Q: The target is a cupin domain-containing protein: MLSRRGFAGCALCAAVGLVATNVQAQTGGVTRTMLGTSDYPGNGKVSILMTVEIPPNAVIARHTHPGVESSVVMEGEVMLELDGQPARTYKAGEGFQVPPGVPHSGRGGPAASKLAATYIVEKDKPLASPA

The starting nanobody, numbered sequentially along its chain, is: QVQLVESGGGLVQPGGSLRLSCAASGFTFSDAYMTWVRQAPGKGPEWIAVIWPDGDILRTDSTKGRFTISRDNAKNTLYLQMTSLKPEDTALYYCAKTKGLPIFGKFDYRGPGTQVTVSS

Modelled complex:
Amino acid sequence: MLSRRGFAGCALCAAVGLVATNVQAQTGGVTRTMLGTSDYPGNGKVSILMTVEIPPNAVIARHTHPGVESSVVMEGEVMLELDGQPARTYKAGEGFQVPPGVPHSGRGGPAASKLAATYIVEKDKPLASPA
Amino acid sequence: QVQLVESGGGLVQPGGSLRLSCAASGFTFSDAYMTWVRQAPGKGPEWIAVIWPDGDILRTDSTKGRFTISRDNAKNTLYLQMTSLKPEDTALYYCAKTKGLPIFGKFDYRGPGTQVTVSS
């Protein structure tokens, strides 16, 4: 079902109770919290530590990063689609890396999921760019 | 020409809530990365959150989840919902259009800001 489109009971959608009719939040709703940054040796790069919270069944649109992502699933699961590799679902305790510039997308499992992620990326570029 | 105009600030008691708005014009809002930044007296600017065109969010940990960024692309408006306000949140709050990670203070354009004062 399209349950991530039903906003009855959506904790992040505290706006007025017009929820049930016209809300279409299919992409989006992923929240990243930046826990810290450090300069990384090498000109123009930064290391970023964050958490990623993925609502049930949320789609993370296809995108790239200007550097390496290294992630571990803390809660729930995520299916990663990374160009050049078979799709794979990662569960709590498992991790993955995304090389610089490689398009990838994701889909959360039926429960809310949480990842711990680090990025070593170019400063001054968007952390994620559509692909 | 790009314009960003913030509103919704004011005086509020500790524990209170405010919703800030940022009306945008002069660019294609739905394609833009938008951010909220605050600047307290005597301090440098502190970014709070950035929101992607698709609604994904990167937020600072410093507000401990009390602030929620959102956008309404049909109204060309960016929002910041603030709850559980503390005296330490007293600052000028402004929105900005950005190309990169705002933690390095590089904005394309910013608004003049709206003052939030948290005081009993």

All structures and outcomes here are predictions, not measurements.

Does the binder mutation L101V strengthen the hold on the target?

A: Yes, predicted binding strengthens. In CDR3, leucine rests against target L127. With valine the pose shifts, and residue 101 forms backbone hydrogen bonds with target L127 and A128 while touching A128. Binder Y33 and W52 leave A128 for target P130 and R32, respectively. The shorter side chain may let the backbones approach and pair. This design becomes the current lead.

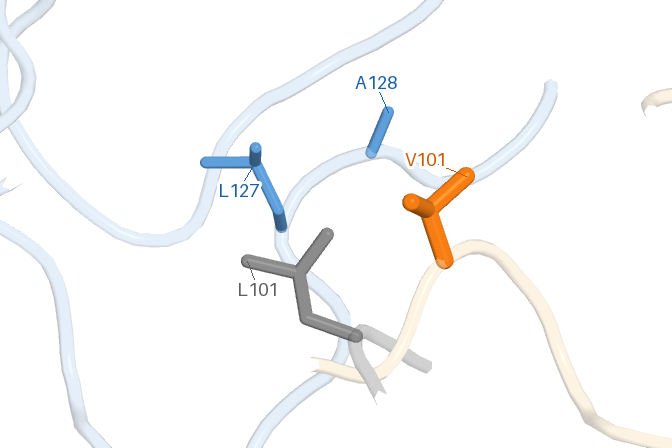
L101V near target L127 and A128, with the old binder laid onto the new pose, the old side chain gray, the new one orange and target residues blue. Only one of the repeated predictions is pictured each time, with dashes for its possible hydrogen bonds; some don't hold up in repeat predictions, and the text doesn't count them.

Q: Suppose W52Q were present. Would the binder be poorer?

A: Yes, it is predicted to be poorer. The CDR2 tryptophan lies against target R32, which glutamine hardly reaches, and binder D56 loses its hydrogen bond to target G28. An aromatic ring is a good partner for arginine's flat, charged end, which may explain the loss. W52 stays.

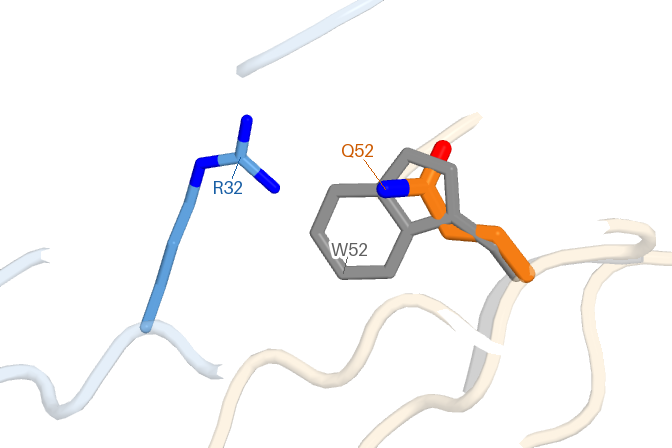
W52Q beside target R32.

Q: Is the D56L version a better binder than the current lead?

A: No, it is a far poorer one in the prediction. This CDR2 aspartate hydrogen-bonds to the backbone of target loop residues G28, G29 and V30 and forms a salt bridge with R32. Leucine touches V30 and R32, but its nonpolar side chain cannot replace those bonds, so D56 stays.

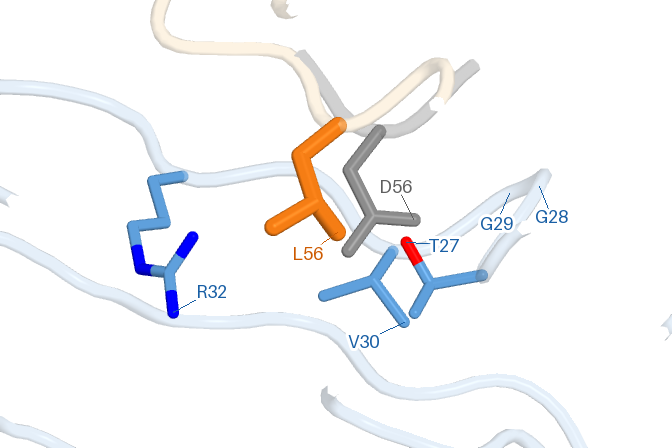
D56L beside target T27, G28, G29, V30 and R32.

Q: If D56F were the only difference from the current lead, would binding remain the same?

A: No, computed binding falls sharply. No reliable pose emerges, so the new contacts are unknown. Like leucine, phenylalanine removes the carboxylate from beside the target loop, and its bulk may also fit badly.

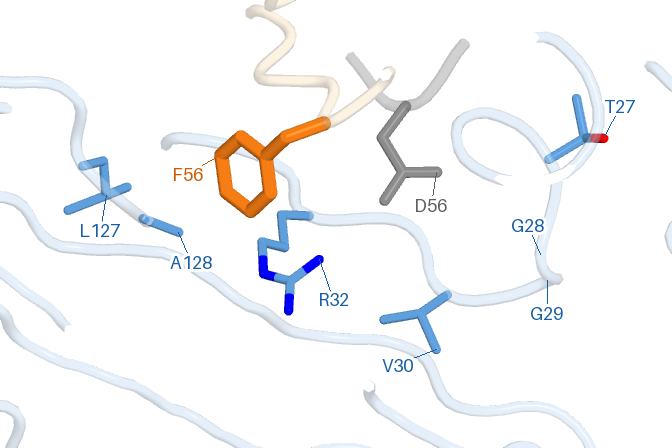
D56F with target T27 to V30, R32, L127 and A128.

Q: Is D56F/G100V/I103V expected to enhance or reduce affinity?

A: It is expected to reduce it greatly, again without a trustworthy pose. In the current lead, G100 grazes target P126 and A128, and I103 sits against target M34 and L127. D56F is very damaging alone, so this design says little about the two CDR3 mutations.

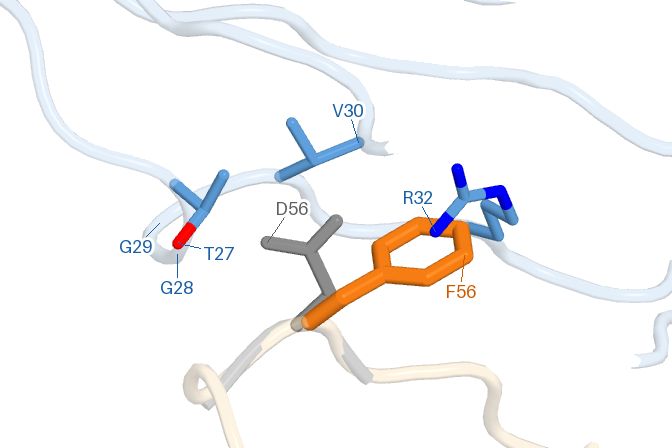
D56F, laid onto the earlier design's pose, near target T27 to V30 and R32.

Q: Is binding enhanced by D56W/I57Y/V101A?

A: No, modelled binding is greatly diminished, and the binder's placement is uncertain. In the current lead, I57 pairs its backbone with target V30 and R32, as V101 does with target L127 and A128. Losing D56 could be enough to explain the drop, but the three effects cannot be separated.

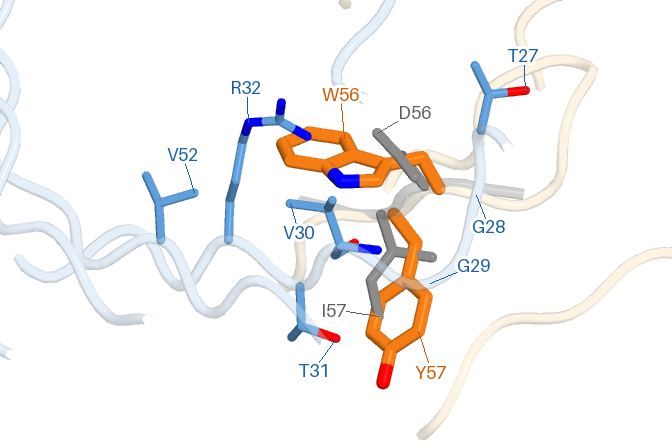
D56W/I57Y, laid onto the earlier design's pose, near target T27 to R32.

Q: Does L58E strengthen the binder's hold?

A: No, predicted binding stays roughly where it was. The CDR2 leucine contacts target R32, M34 and M50. Glutamate gives up the methionines but makes a salt bridge with R32, while binder W52 gains contact with target A61, H63 and A128. These gains plausibly offset the lost hydrophobic packing. The current lead is unchanged.

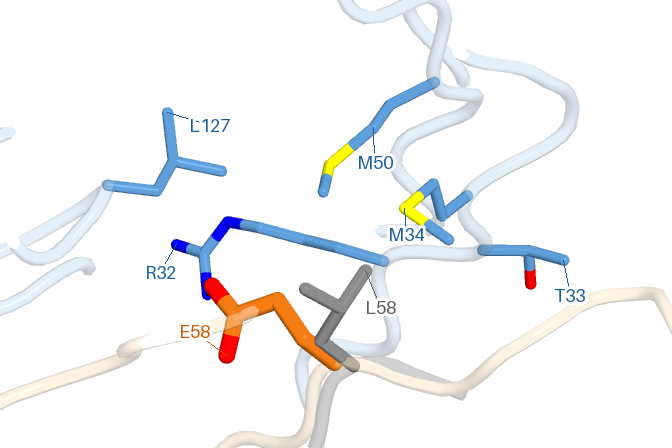
L58E among target R32, T33, M34, M50 and L127.

Q: Suppose R59F/V101I/F104D were present. Would the binder be poorer?

A: Yes, it is predicted to be far poorer. In CDR2, F59 keeps the backbone pairing with target R32 and M34 but loses arginine's contacts with target T31 and T33, including a hydrogen bond. Binder I101 touches target L127 without valine's backbone bonds. In CDR3, F104 lies against target T37, V46 and K123, whereas aspartate only brushes K123. Any of these losses could contribute.

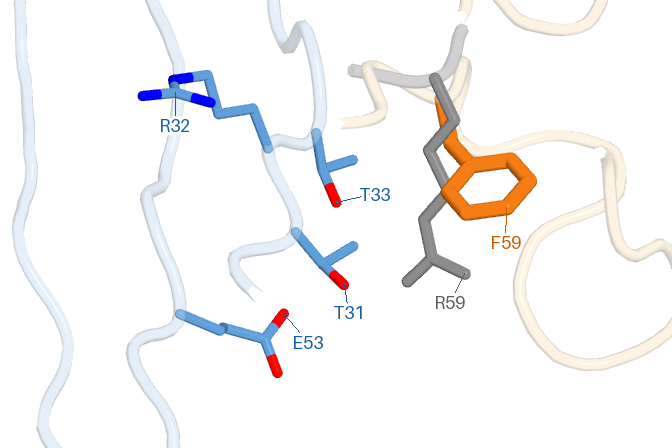
R59F beside target T31, R32, T33 and E53.

Q: Is the L58I/R59S/F104Y version better than the current lead?

A: No, its computed binding is much weaker. I58 loses target M34 and M50, S59 keeps only its backbone bonds, and Y104 loses target T37. As in the previous design, binder K64 gains a salt bridge with target E53, without rescuing the result. Both designs replace R59 and F104, hinting that at least one of these side chains matters.

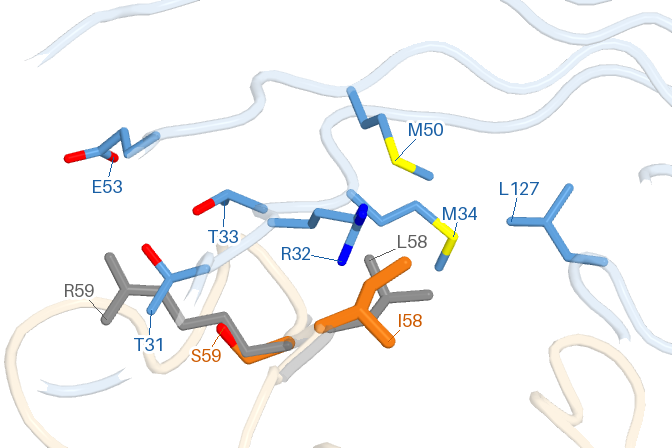
L58I/R59S near target T31 to M34, M50 and E53.

Q: If Y33W/W52Q/D56Q were the only difference, would binding remain the same?

A: No, it is predicted to decrease greatly. Q56 hydrogen-bonds to target R32 but loses the salt bridge and the bonds to the loop backbone. Q52 scarcely meets R32, and residue 33 in the binder's CDR1 trades target P130 for A128. W52Q already hurts alone, though the contacts also suggest that polarity is not enough at binder position 56.

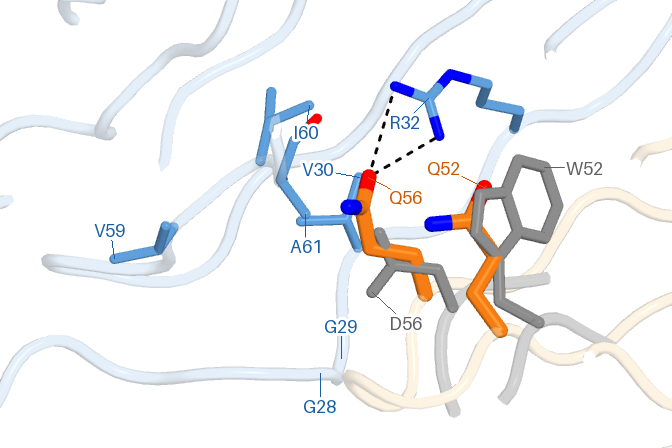
W52Q/D56Q near target G28 to V30, R32 and V59 to A61.

Q: Is L58A/K99S/P102D expected to enhance or reduce affinity?

A: It is expected to enhance it. Alanine gives up target M34 and M50 and hardly touches R32. In CDR3, S99 makes only glancing contacts, D102 settles against target P126, which proline only grazed, and V101 adds packing against target L127. A better-seated CDR3 may be responsible, but the contacts do not clearly explain the gain or single out a mutation. All three pass into the current lead.

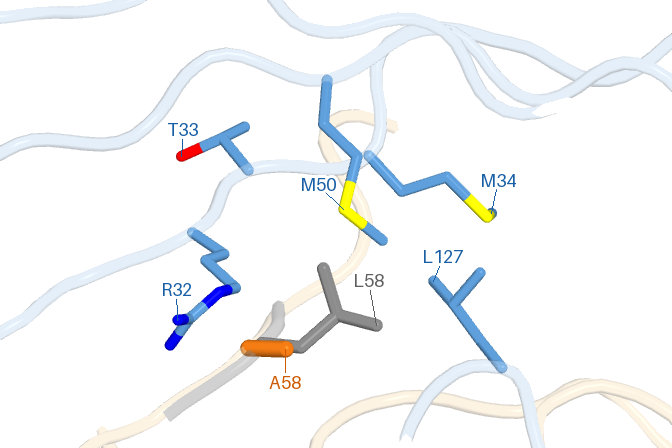
L58A among target R32, T33, M34, M50 and L127.

Q: Is binding enhanced by V101L/I103W?

A: No, predicted binding is much diminished. W103 reaches target T37, I48 and L127 in addition to M34, which isoleucine already touches. However, L101 loses the backbone bonds to target L127 and A128, and binder F104 leaves target K123. The extra hydrophobic contact apparently cannot make up for that, consistent with valine's earlier advantage over leucine.

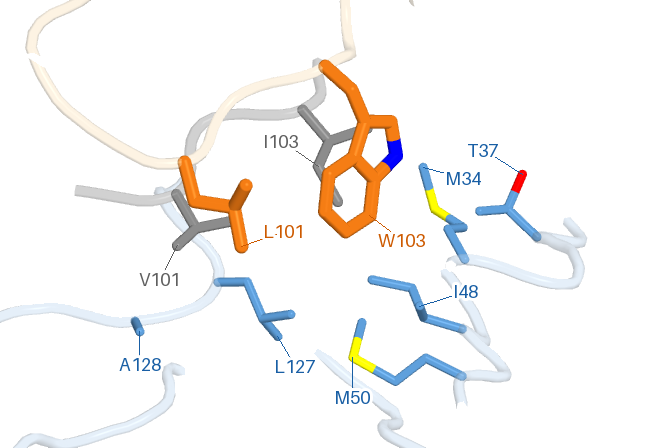
V101L/I103W among target M34, T37, I48, M50, L127 and A128.

Q: Does W52E/A58Q/V101M strengthen the hold on the target?

A: No, modelled binding gets far weaker. M101 lies against target M34, M50 and L127 but forfeits valine's backbone bonds. Q58 now leans on target R32, while E52 only skims it. The binder also loses contacts with target P130 and P126. Disrupted pairing at 101 is a plausible cause, though it is not isolated here.

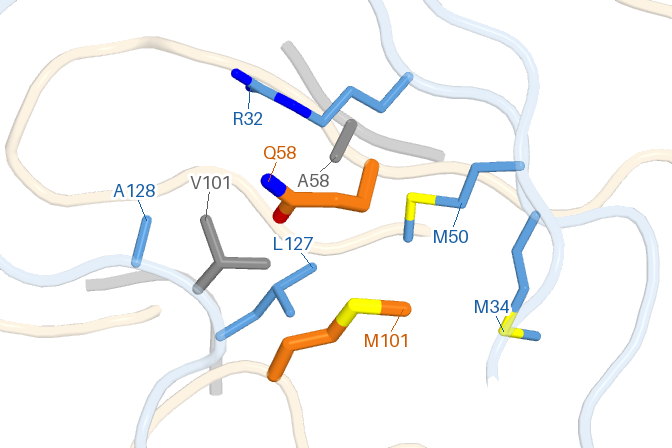
A58Q/V101M among target R32, M34, M50, L127 and A128.

Q: Suppose Y33L/A58Y/G100S were present. Would the binder be poorer?

A: Yes, far poorer by prediction. Y58 hydrogen-bonds to target R32 and reaches M50, L127 and A128, and S100 contacts target P126 and S129. Meanwhile L33 nearly loses target P130, binder W52 moves off target R32, and binder V101 stops packing against L127. The large tyrosine may displace useful contacts as it makes its own, but the other mutations could share the blame.

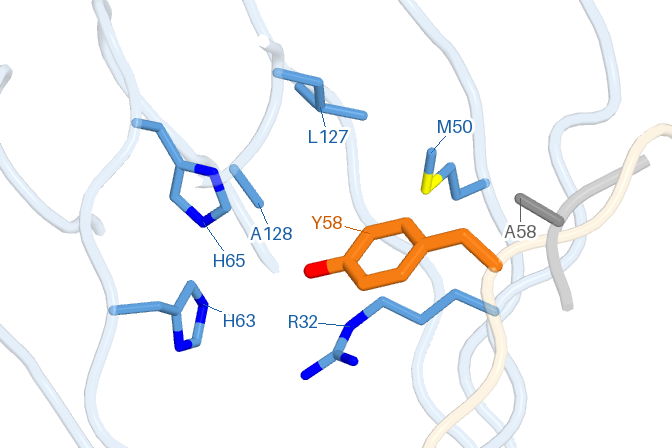
A58Y among target R32, M50, H63, H65, L127 and A128.

Q: Is the Y33F/W52E version better than the current lead?

A: Yes, it is the better predicted binder. F33 keeps a ring against target P130, and E52 replaces tryptophan's packing against target R32 with a salt bridge. Neutral glutamine cannot make that bridge, and glutamate does not make it alongside A58Q/V101M, so both charge and surroundings seem to matter. Neither mutation is tested alone, and both join the current lead.

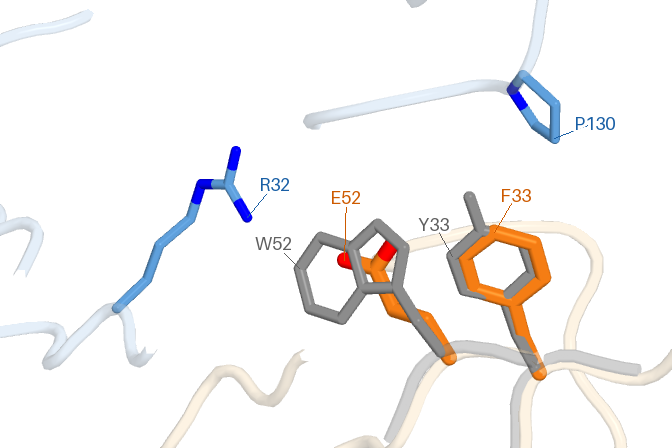
Y33F/W52E beside target R32 and P130.

Q: If F33Y/I57L/V101K were the only difference, would binding remain the same?

A: No, computed binding decreases. Y33 and L57 keep their predecessors' contacts, and K101 retains the backbone bonds to target L127 and A128. But lysine puts a positive charge near target R32, and binder E52 loses its salt bridge to that arginine. Repulsion is a likely contributor, along with lost packing against target P126 and M34.

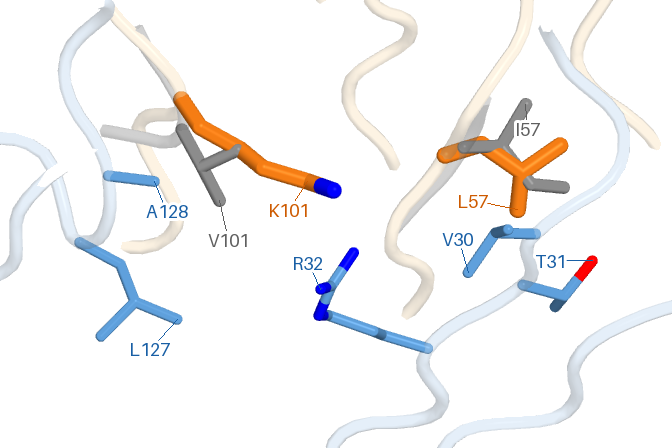
I57L/V101K near target V30, T31, R32, L127 and A128.

Q: Is F33E/R59G/F104L expected to enhance or reduce affinity?

A: It is expected to reduce it greatly, and there is no dependable pose to inspect. The mutations remove the ring against target P130, the arginine over target T31 and T33, and the ring against target T37, V46 and K123. Flexible glycine may also loosen the backbone pairing, but each mutation's share is unknown.

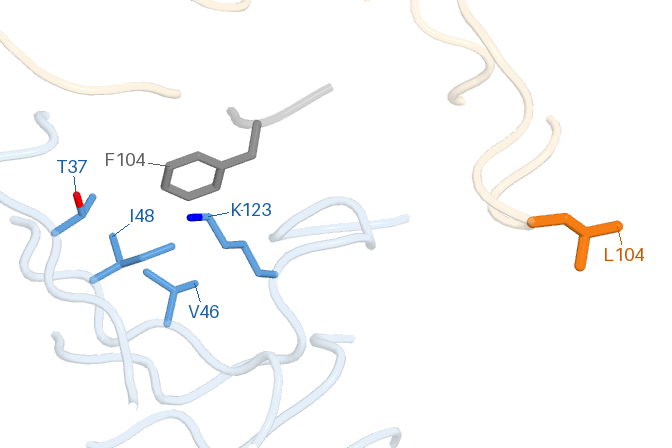
F104L, laid onto the earlier design's pose, near target T37, V46, I48 and K123.

Q: Which design is best overall?

A: The one carrying Y33F/W52E/L58A/K99S/L101V/P102D. It is predicted to bind far better than the starting nanobody, with a confidently modelled interface.

Its sequence is: QVQLVESGGGLVQPGGSLRLSCAASGFTFSDAFMTWVRQAPGKGPEWIAVIEPDGDIARTDSTKGRFTISRDNAKNTLYLQMTSLKPEDTALYYCAKTSGVDIFGKFDYRGPGTQVTVSS

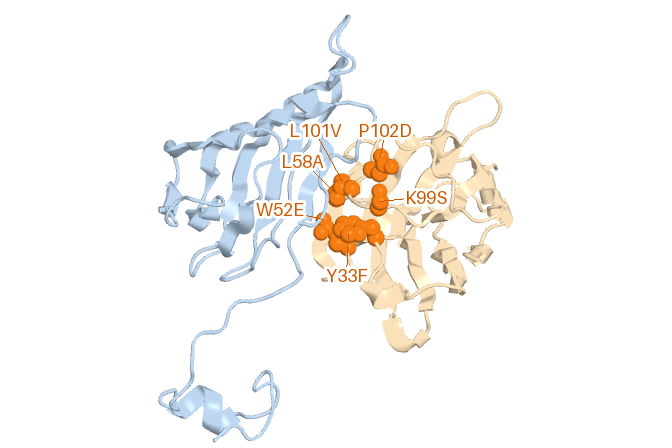
The whole final complex, with the target pale blue, the binder pale orange and side chains that differ from the start as orange spheres.

Q: What does this target want from a binder?

A: The predictions favor backbone pairing at two sites. Binder I57, R59 and framework D61 run along target V30 to M34, while binder V101 pairs with target L127 and A128. Compact valine suits position 101: designs with leucine, isoleucine or methionine lose the pairing, and lysine brings a like charge close to target R32.

Around that arginine and the preceding loop, the predictions favor acidic binder residues, with D56 bonding to the loop backbone and E52 making the salt bridge. Hydrophobic replacements at 56 and glutamine at 52 are best avoided. Binder position 58 tolerates alanine or glutamate and need not be filled.

The favored design also keeps aromatic F33 against target P130, D102 against target P126, hydrophobic W47 and I103 against target M34, R59 over target T31 and T33, and aromatic F104 against target T37, V46 and K123, although none of these is tested alone. Adding bulk simply to gain contacts is not favored, since the designs with Y58 or W103 lose existing interactions and are predicted to bind far worse.